# Side-chain replacements in a minibinder against immunity protein 53

The target is immunity protein 53 of a polymorphic toxin system.

Target sequence: MTVWNLLDLDRALRQSWAADTCSPDNQDDWRPENPALGQCDITALLINDLLGGELMVGEVYLDGAQHGYHWWNRLPSGVELDLTREQFLRGETLSAIRRVVRPPGLRRRVEEYLLLRERVAARLGPLPEPAA

Starting binder sequence: RRRSVSADGVDIVVADGTLTVRADKMAPNSTRRVRIDGITIEVELEEVSDDEVDLWARFSRGADSVIVLKLRVSKDDPSPVARLPASLVGLA

Every structure and effect described here is a computed prediction, and none rests on a binding measurement.

(1) Binding with W56→F is predicted to improve. Position 56, in strand 6 of the binder, makes no lasting contact with the target as either residue. The changes appear elsewhere: binder S65 gains a hydrogen bond to the backbone of target L7, and binder I67 reaches target L83. The smaller ring may act indirectly, by letting the binder's sheet settle differently. The replacement is carried forward.

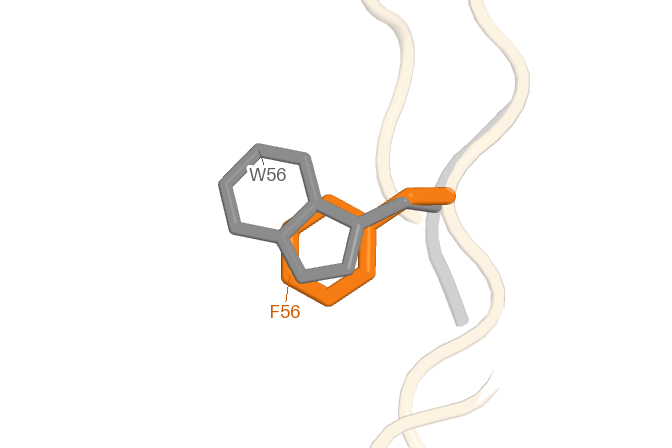
W56→F, with no target residue near enough to draw; close-ups show the old side chain in gray, the new one in orange and target residues in blue. The close-ups each come from a single predicted structure, whose polar contacts are dashed; the text counts only contacts that most of the models share.

(2) The K70→E variant is predicted to be an impaired binder. In strand 7, binder K70 lies against target E80, forming both a salt bridge and a backbone-to-backbone hydrogen bond with it. Glutamate keeps neither, which suggests that repulsion between the two acids disturbs the strand pairing. Binder S65 also loses its hydrogen bonding and I67 leaves target L6, although V66 now meets target L6 and L7. K70 is retained.

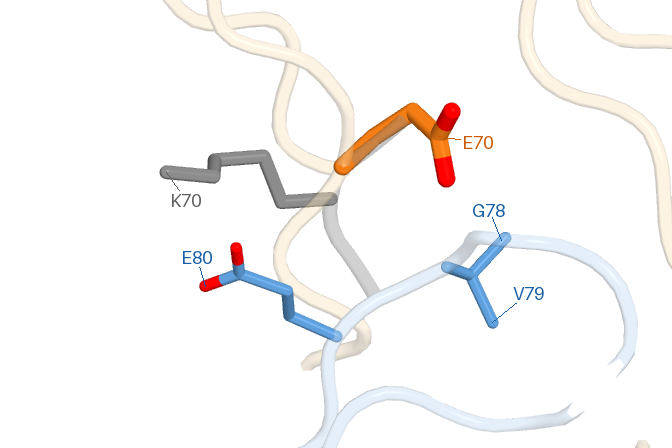
K70→E beside target G78, V79 and E80.

(3) According to the structural model, L71→F leaves binding essentially unaffected. Binder L71, in strand 7, rests against target G78 and V79, whereas phenylalanine rests against V79 alone. The larger ring apparently finds no additional surface to cover, and leucine stays.

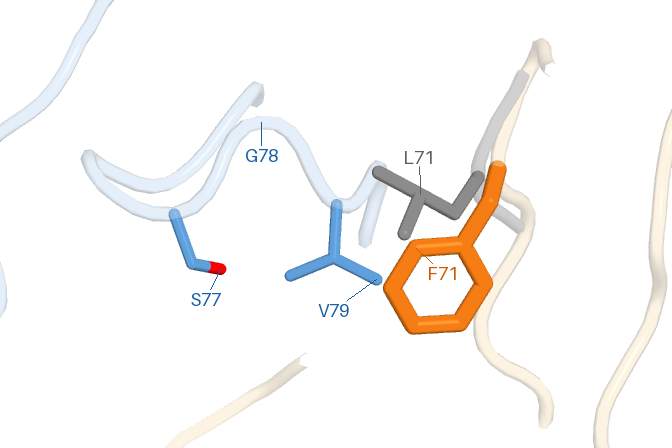
L71→F with target S77, G78 and V79.

(4) With F59→V, L69→N, S87→I and L88→V, the binder is expected to bind far less avidly, and the model cannot place it reliably. In the best design so far, binder L69 sits against the hydrophobic target residues L6, V79 and L81. Binder L88 contacts target L6 through both its side chain and a backbone hydrogen bond, while F59 and S87 are peripheral. A polar asparagine at 69 is a plausible cause, but the four effects cannot be separated. None is adopted.

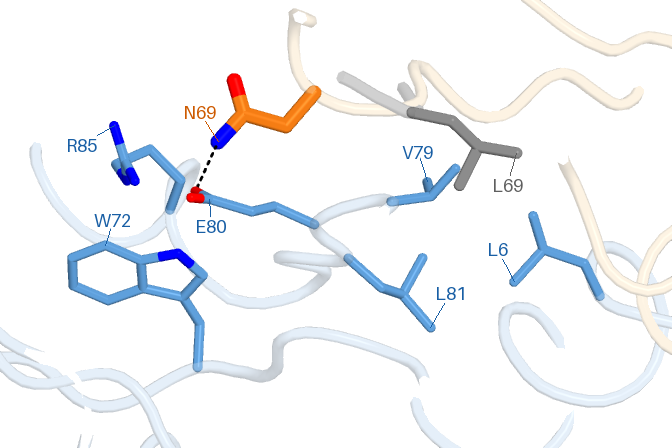
L69→N among target residues including L6, V79, E80 and L81.

(5) Predicted binding with V89→T worsens. This binder loop position only grazes target N5 and L7, before and after a hydroxyl takes the place of a methyl group. Elsewhere, binder I67 loses target L83, and binder R83 gains a hydrogen bond to target S77 that involves the backbone. The local contacts do not explain the decline. Valine is kept.

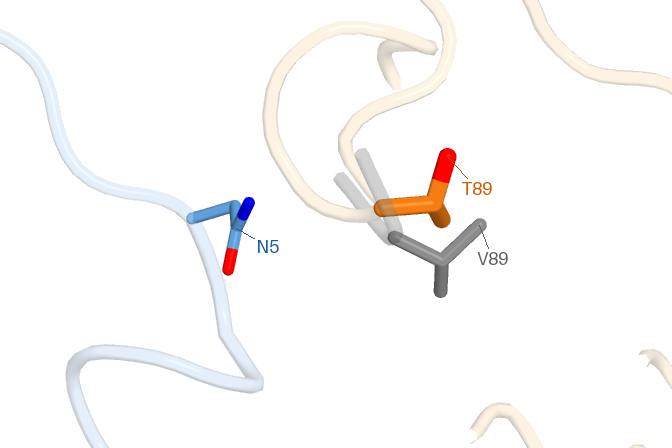
V89→T near target N5.

(6) The variant combining L69→A, S87→D, L88→T and V89→L is predicted to be a severely impaired binder, with no dependable binding geometry. Alanine is probably too short to fill the space that binder L69 occupies against target L6, V79 and L81. The other three replacements simultaneously remodel the binder loop beside target N5 and L6, so either region could be responsible. The variant is set aside.

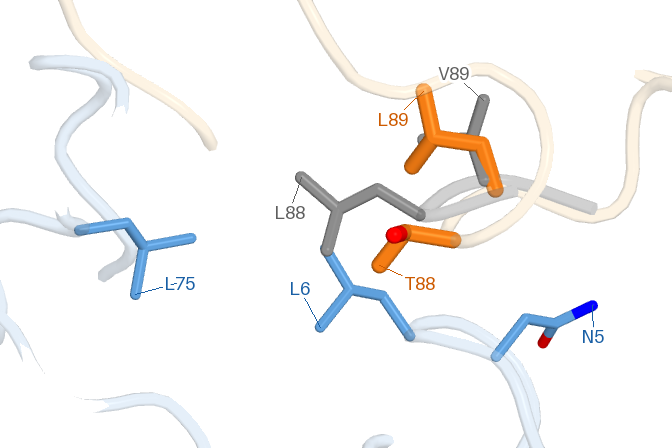
L88→T and V89→L near target N5, L6 and L75.

(7) In the structural model, L71→V leaves binding about where it was. Like phenylalanine, valine at binder position 71 keeps the contact with target V79 and gives up the one with G78. Since a larger and a smaller side chain fare alike, a close steric fit seems unnecessary here. The best design so far is unchanged.

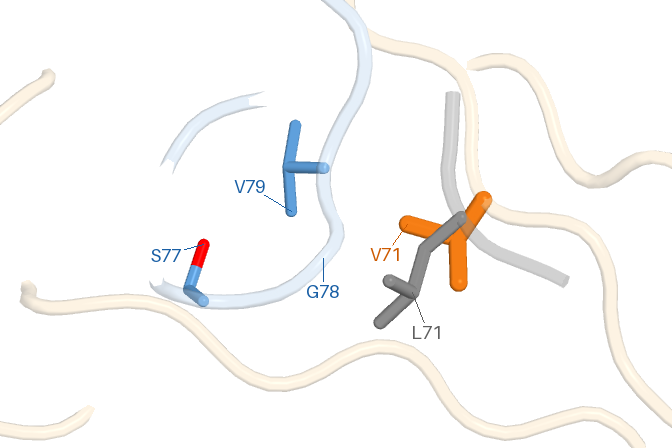
L71→V with target S77, G78 and V79.

(8) With F59→K, the binder is predicted to bind far less avidly, and no trustworthy complex emerges. Binder F59, in strand 6, has only a glancing contact with target L7, too little to account for such a loss. The ring may instead support the binder's own fold, a role that a charged, flexible lysine would fill poorly. F59 remains.

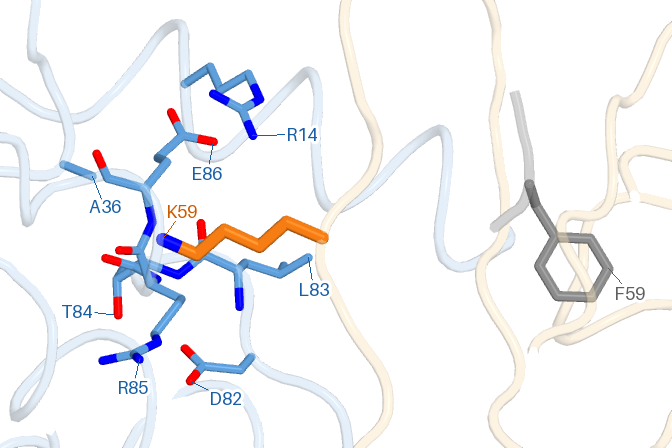
F59→K, with the variant overlaid on the earlier design's pose, near target residues including R14, D82, L83 and R85.

(9) Binding with L88→D is predicted to hold. Aspartate in this binder loop preserves both the backbone hydrogen bond and the packing that leucine makes with target L6. Because a short acid can stand in for a hydrophobic residue, the interaction probably depends more on main-chain placement than on side-chain character. With no clear gain, the replacement is not taken up.

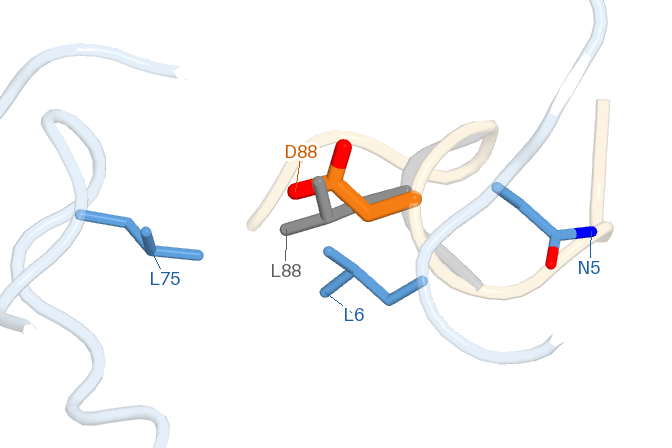
L88→D beside target N5, L6 and L75.

(10) For the variant with I67→V and L88→Q, the predicted verdict is an improved binder. Valine at 67, in strand 7, remains β-branched and hydrophobic, and still meets target L6, L7 and D10, though no longer L83. Binder Q88 keeps the hydrogen bond and packing with target L6, while binder L71 loses target G78. No new contact explains the gain, and neither replacement can be credited alone. Both join W56→F in the best design so far.

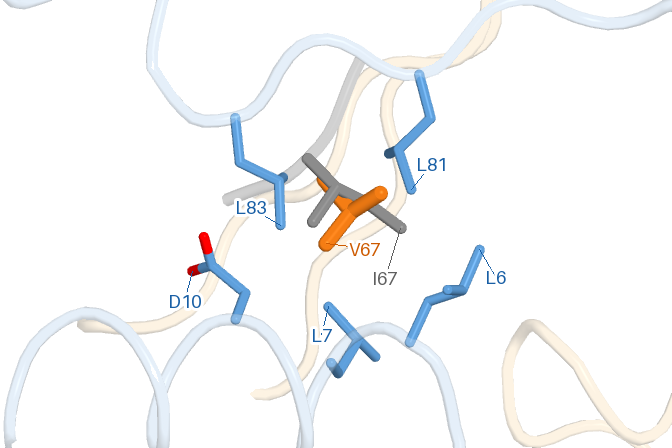
I67→V against target L6, L7, D10, L81 and L83.

(11) According to the model, I39→A, V66→T, L69→E and L84→V together decrease binding sharply, leaving the binder's position uncertain. Binder I39, V66 and L84 have only marginal contact with the target, although shortening I39 and L84 could loosen the binder's fold. Glutamate at 69 would bring a charge against target L6, V79 and L81, where leucine provides a nonpolar match. That is a likely liability, but it is not tested alone. All four are discarded.

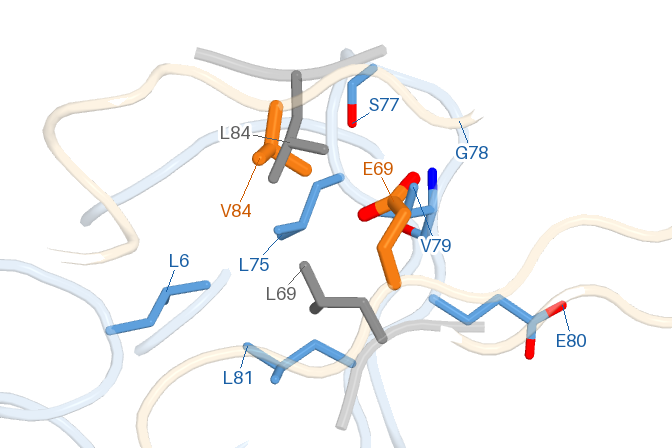
L69→E and L84→V, overlaid on the earlier design's pose, with target residues including L6, S77, V79 and L81.

(12) With S60→T, L69→Q, R83→M and V89→L, the binder is expected to bind much less avidly, again without a well-defined complex. Binder S60, R83 and V89 merely skirt the target, so L69 is the only substantial contact replaced. Every variant that exchanges this leucine has fared very poorly, consistent with a need for hydrophobic bulk, although each carries other replacements too. The best design so far stands.

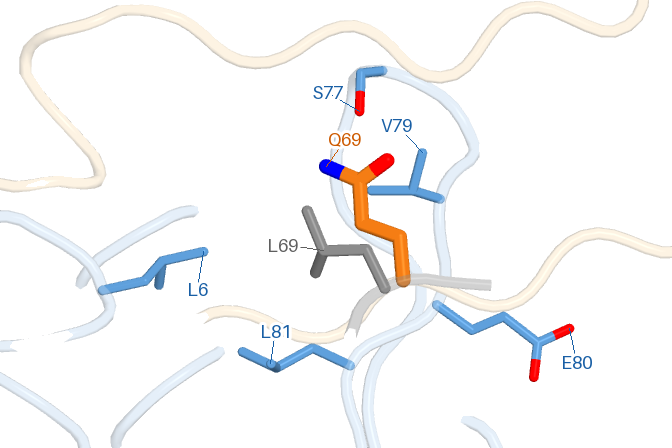
L69→Q, overlaid on the earlier design's pose, with target L6, S77, V79, E80 and L81.

(13) Predicted binding with S65→F and Q88→W worsens greatly. In its loop, binder F65 trades the serine's hydrogen bond to target L7 for contact with target R14. Binder W88 keeps the interactions with target L6 and extends to L75. Binder V67 regains target L83, but L69 loses target L6. The two bulky rings may thus add peripheral contacts at the expense of the central fit. Neither is kept.

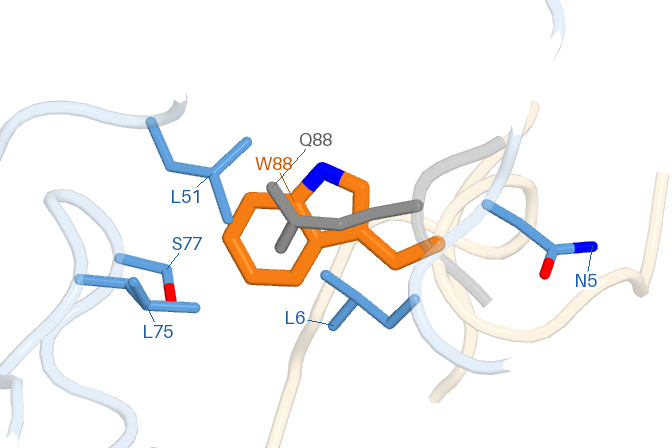
Q88→W with target N5, L6, L51, L75 and S77.

(14) The variant with S60→I and V67→P is predicted to be an impaired binder. Binder position 60 stays at the fringe of target L7. Proline at 67 contacts target L83 but abandons L6, L7 and D10, and binder S65 loses its hydrogen bond as V66 moves against target L7. Proline lacks a backbone NH and suits strands poorly, so it is the likelier cause. The pair is not adopted.

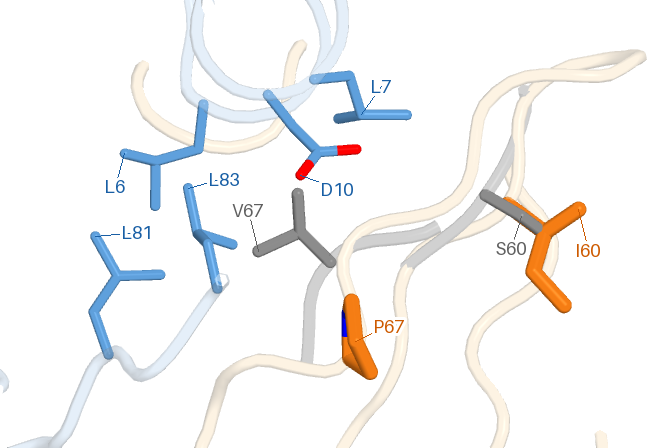
V67→P and S60→I with target L6, L7, D10, L81 and L83.

(15) In the structural model, R61→E has little effect on binding. Binder R61, in a loop, lies along target L7 and forms a salt bridge with target D8. Glutamate loses the bridge and most of the L7 contact, and the hydrogen bond from binder S65 disappears as well. These interactions therefore seem to contribute little on balance. Arginine is left in place.

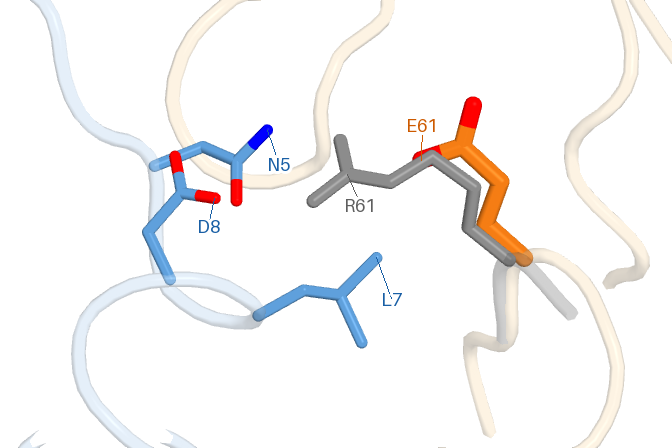
R61→E near target N5, L7 and D8.

(16) With R61→A, V67→S, L71→V and Q88→G, the binder is predicted to bind far less avidly, in a shifted position. Binder A61 loses the bridge to target D8, S65 loses its hydrogen bond, and V71 meets target V79. Similar changes were tolerated earlier, which directs suspicion to the other two replacements. Binder S67 contacts target L83 instead of L6, L7 and D10, and G88 keeps only the backbone hydrogen bond to target L6. Stripping the side-chain cover from L6 may be what unseats the binder. The variant is dropped.

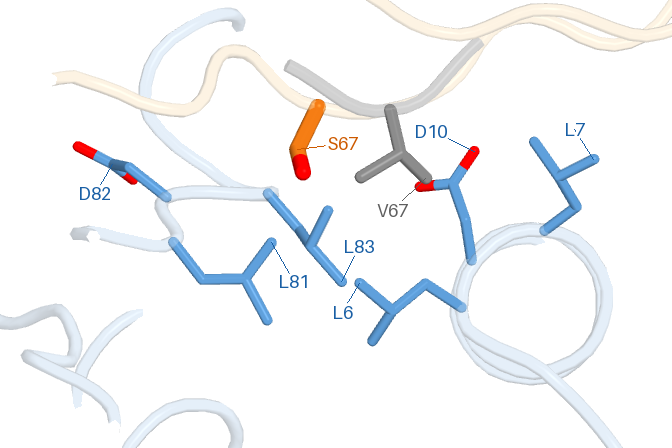
V67→S with target L6, L7, D10, L81, D82 and L83.

(17) Binding with S60→M, R61→D, K70→G and G90→T is predicted to deteriorate severely, and the model settles on no reliable arrangement. Binder S60 and G90 are marginal to the interface, and an acid at 61 was tolerated before. Glycine at 70 removes the charge partner of target E80 and, perhaps more importantly, may make the strand too flexible to pair with it. The individual effects are unresolved, and none of the replacements is retained.

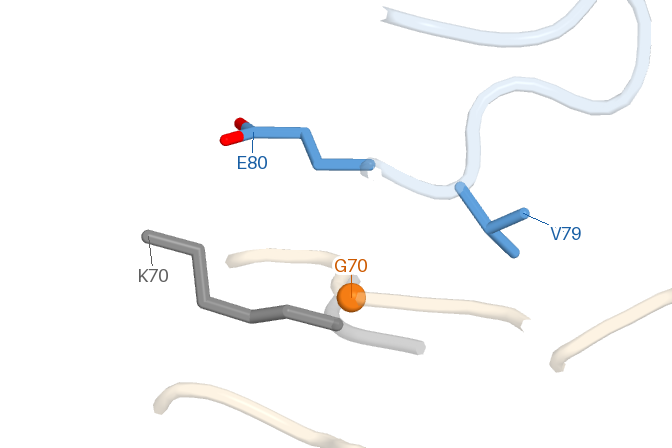
K70→G, overlaid on the earlier design's pose, beside target V79 and E80.

(18) For the variant with S65→L and G90→L, the predicted verdict is an impaired binder. Binder L65 lies against target L7 and R11 but cannot make the serine's hydrogen bond. Binder L90 stays as remote from target N5 as glycine, and L71 recovers target G78. As with phenylalanine, added bulk at 65 accompanies a decline, though the loss of a flexible glycine at 90 could also matter. Both replacements are left out.

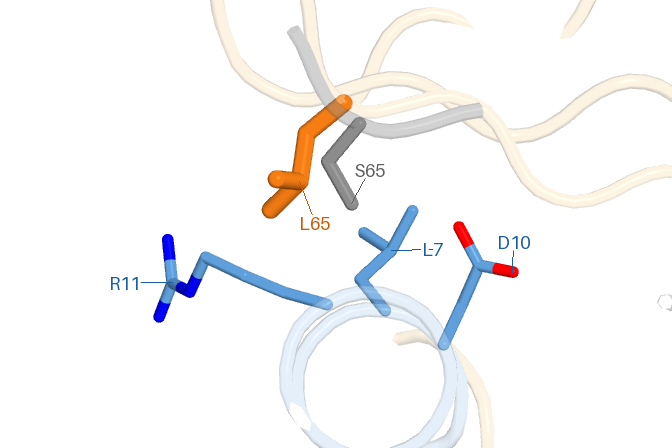
S65→L with target L7, D10 and R11.

(19) According to the model, K25→G, S65→A, V66→S and L71→Q together increase binding. Binder loop position 25 remains away from the target. Binder A65 gives up the hydrogen bond to target L7 and, like S66, only brushes the target's helix. Binder Q71 rests against target G78 and V79, which leucine had come to touch only lightly. The salt bridge between binder K70 and target E80 is lost, so neither it nor the serine's hydrogen bond appears essential. Small loop residues and closer strand contact may both help, but no replacement is isolated. All four are carried forward.

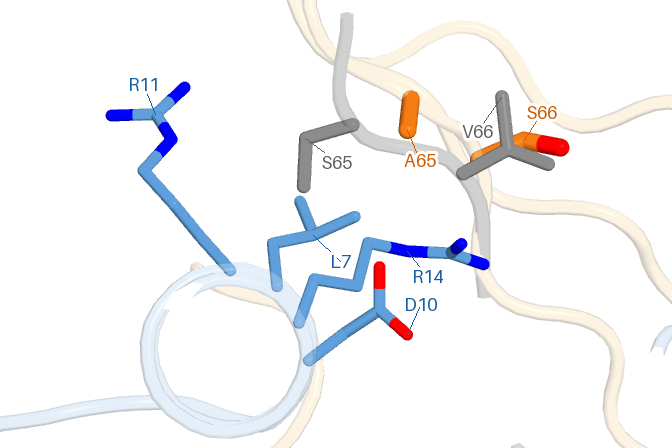
S65→A and V66→S near target L7, D10, R11 and R14.

The best design overall is variant 19, which carries K25→G, W56→F, S65→A, V66→S, I67→V, L71→Q and L88→Q. It is predicted to bind far better than the starting design, with a confidently modelled interface.

Final binder sequence: RRRSVSADGVDIVVADGTLTVRADGMAPNSTRRVRIDGITIEVELEEVSDDEVDLFARFSRGADASVVLKQRVSKDDPSPVARLPASQVGLA

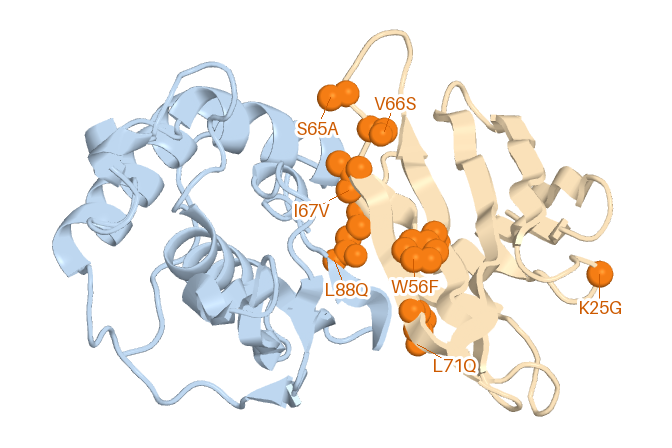
The final complex, with the target in pale blue, the binder in pale orange and side chains that differ from the start as orange spheres.

The predictions favor a binder that pairs a strand with the target's G78–L81 segment and covers the neighboring hydrophobic patch. Binder position 69 appears to need a leucine-like side chain against target L6, V79 and L81, and position 67 a β-branched hydrophobic one against target L6, L7, D10 and L83. Binder K70 supplies a backbone hydrogen bond to target E80, and binder residue 88 supplies another to target L6, with leucine, aspartate or glutamine all suitable there.

The edges are more permissive. Binder position 71 accepts hydrophobic residues or glutamine, and small residues suit 65. In the final model, binder R61 and D64 form salt bridges with target D8 and R11, respectively, but R61 also lies near the like charge of R11 and seems replaceable, and D64 was never varied. The predictions also favor phenylalanine at binder positions 56 and 59, probably for structural reasons, and valine at 89. Single replacements argue against an acid at 70, lysine at 59 and threonine at 89. Combined variants argue, less directly, against polar or very small residues at 69, proline or serine at 67, glycine at 70 or 88, tryptophan at 88 and bulk at 65.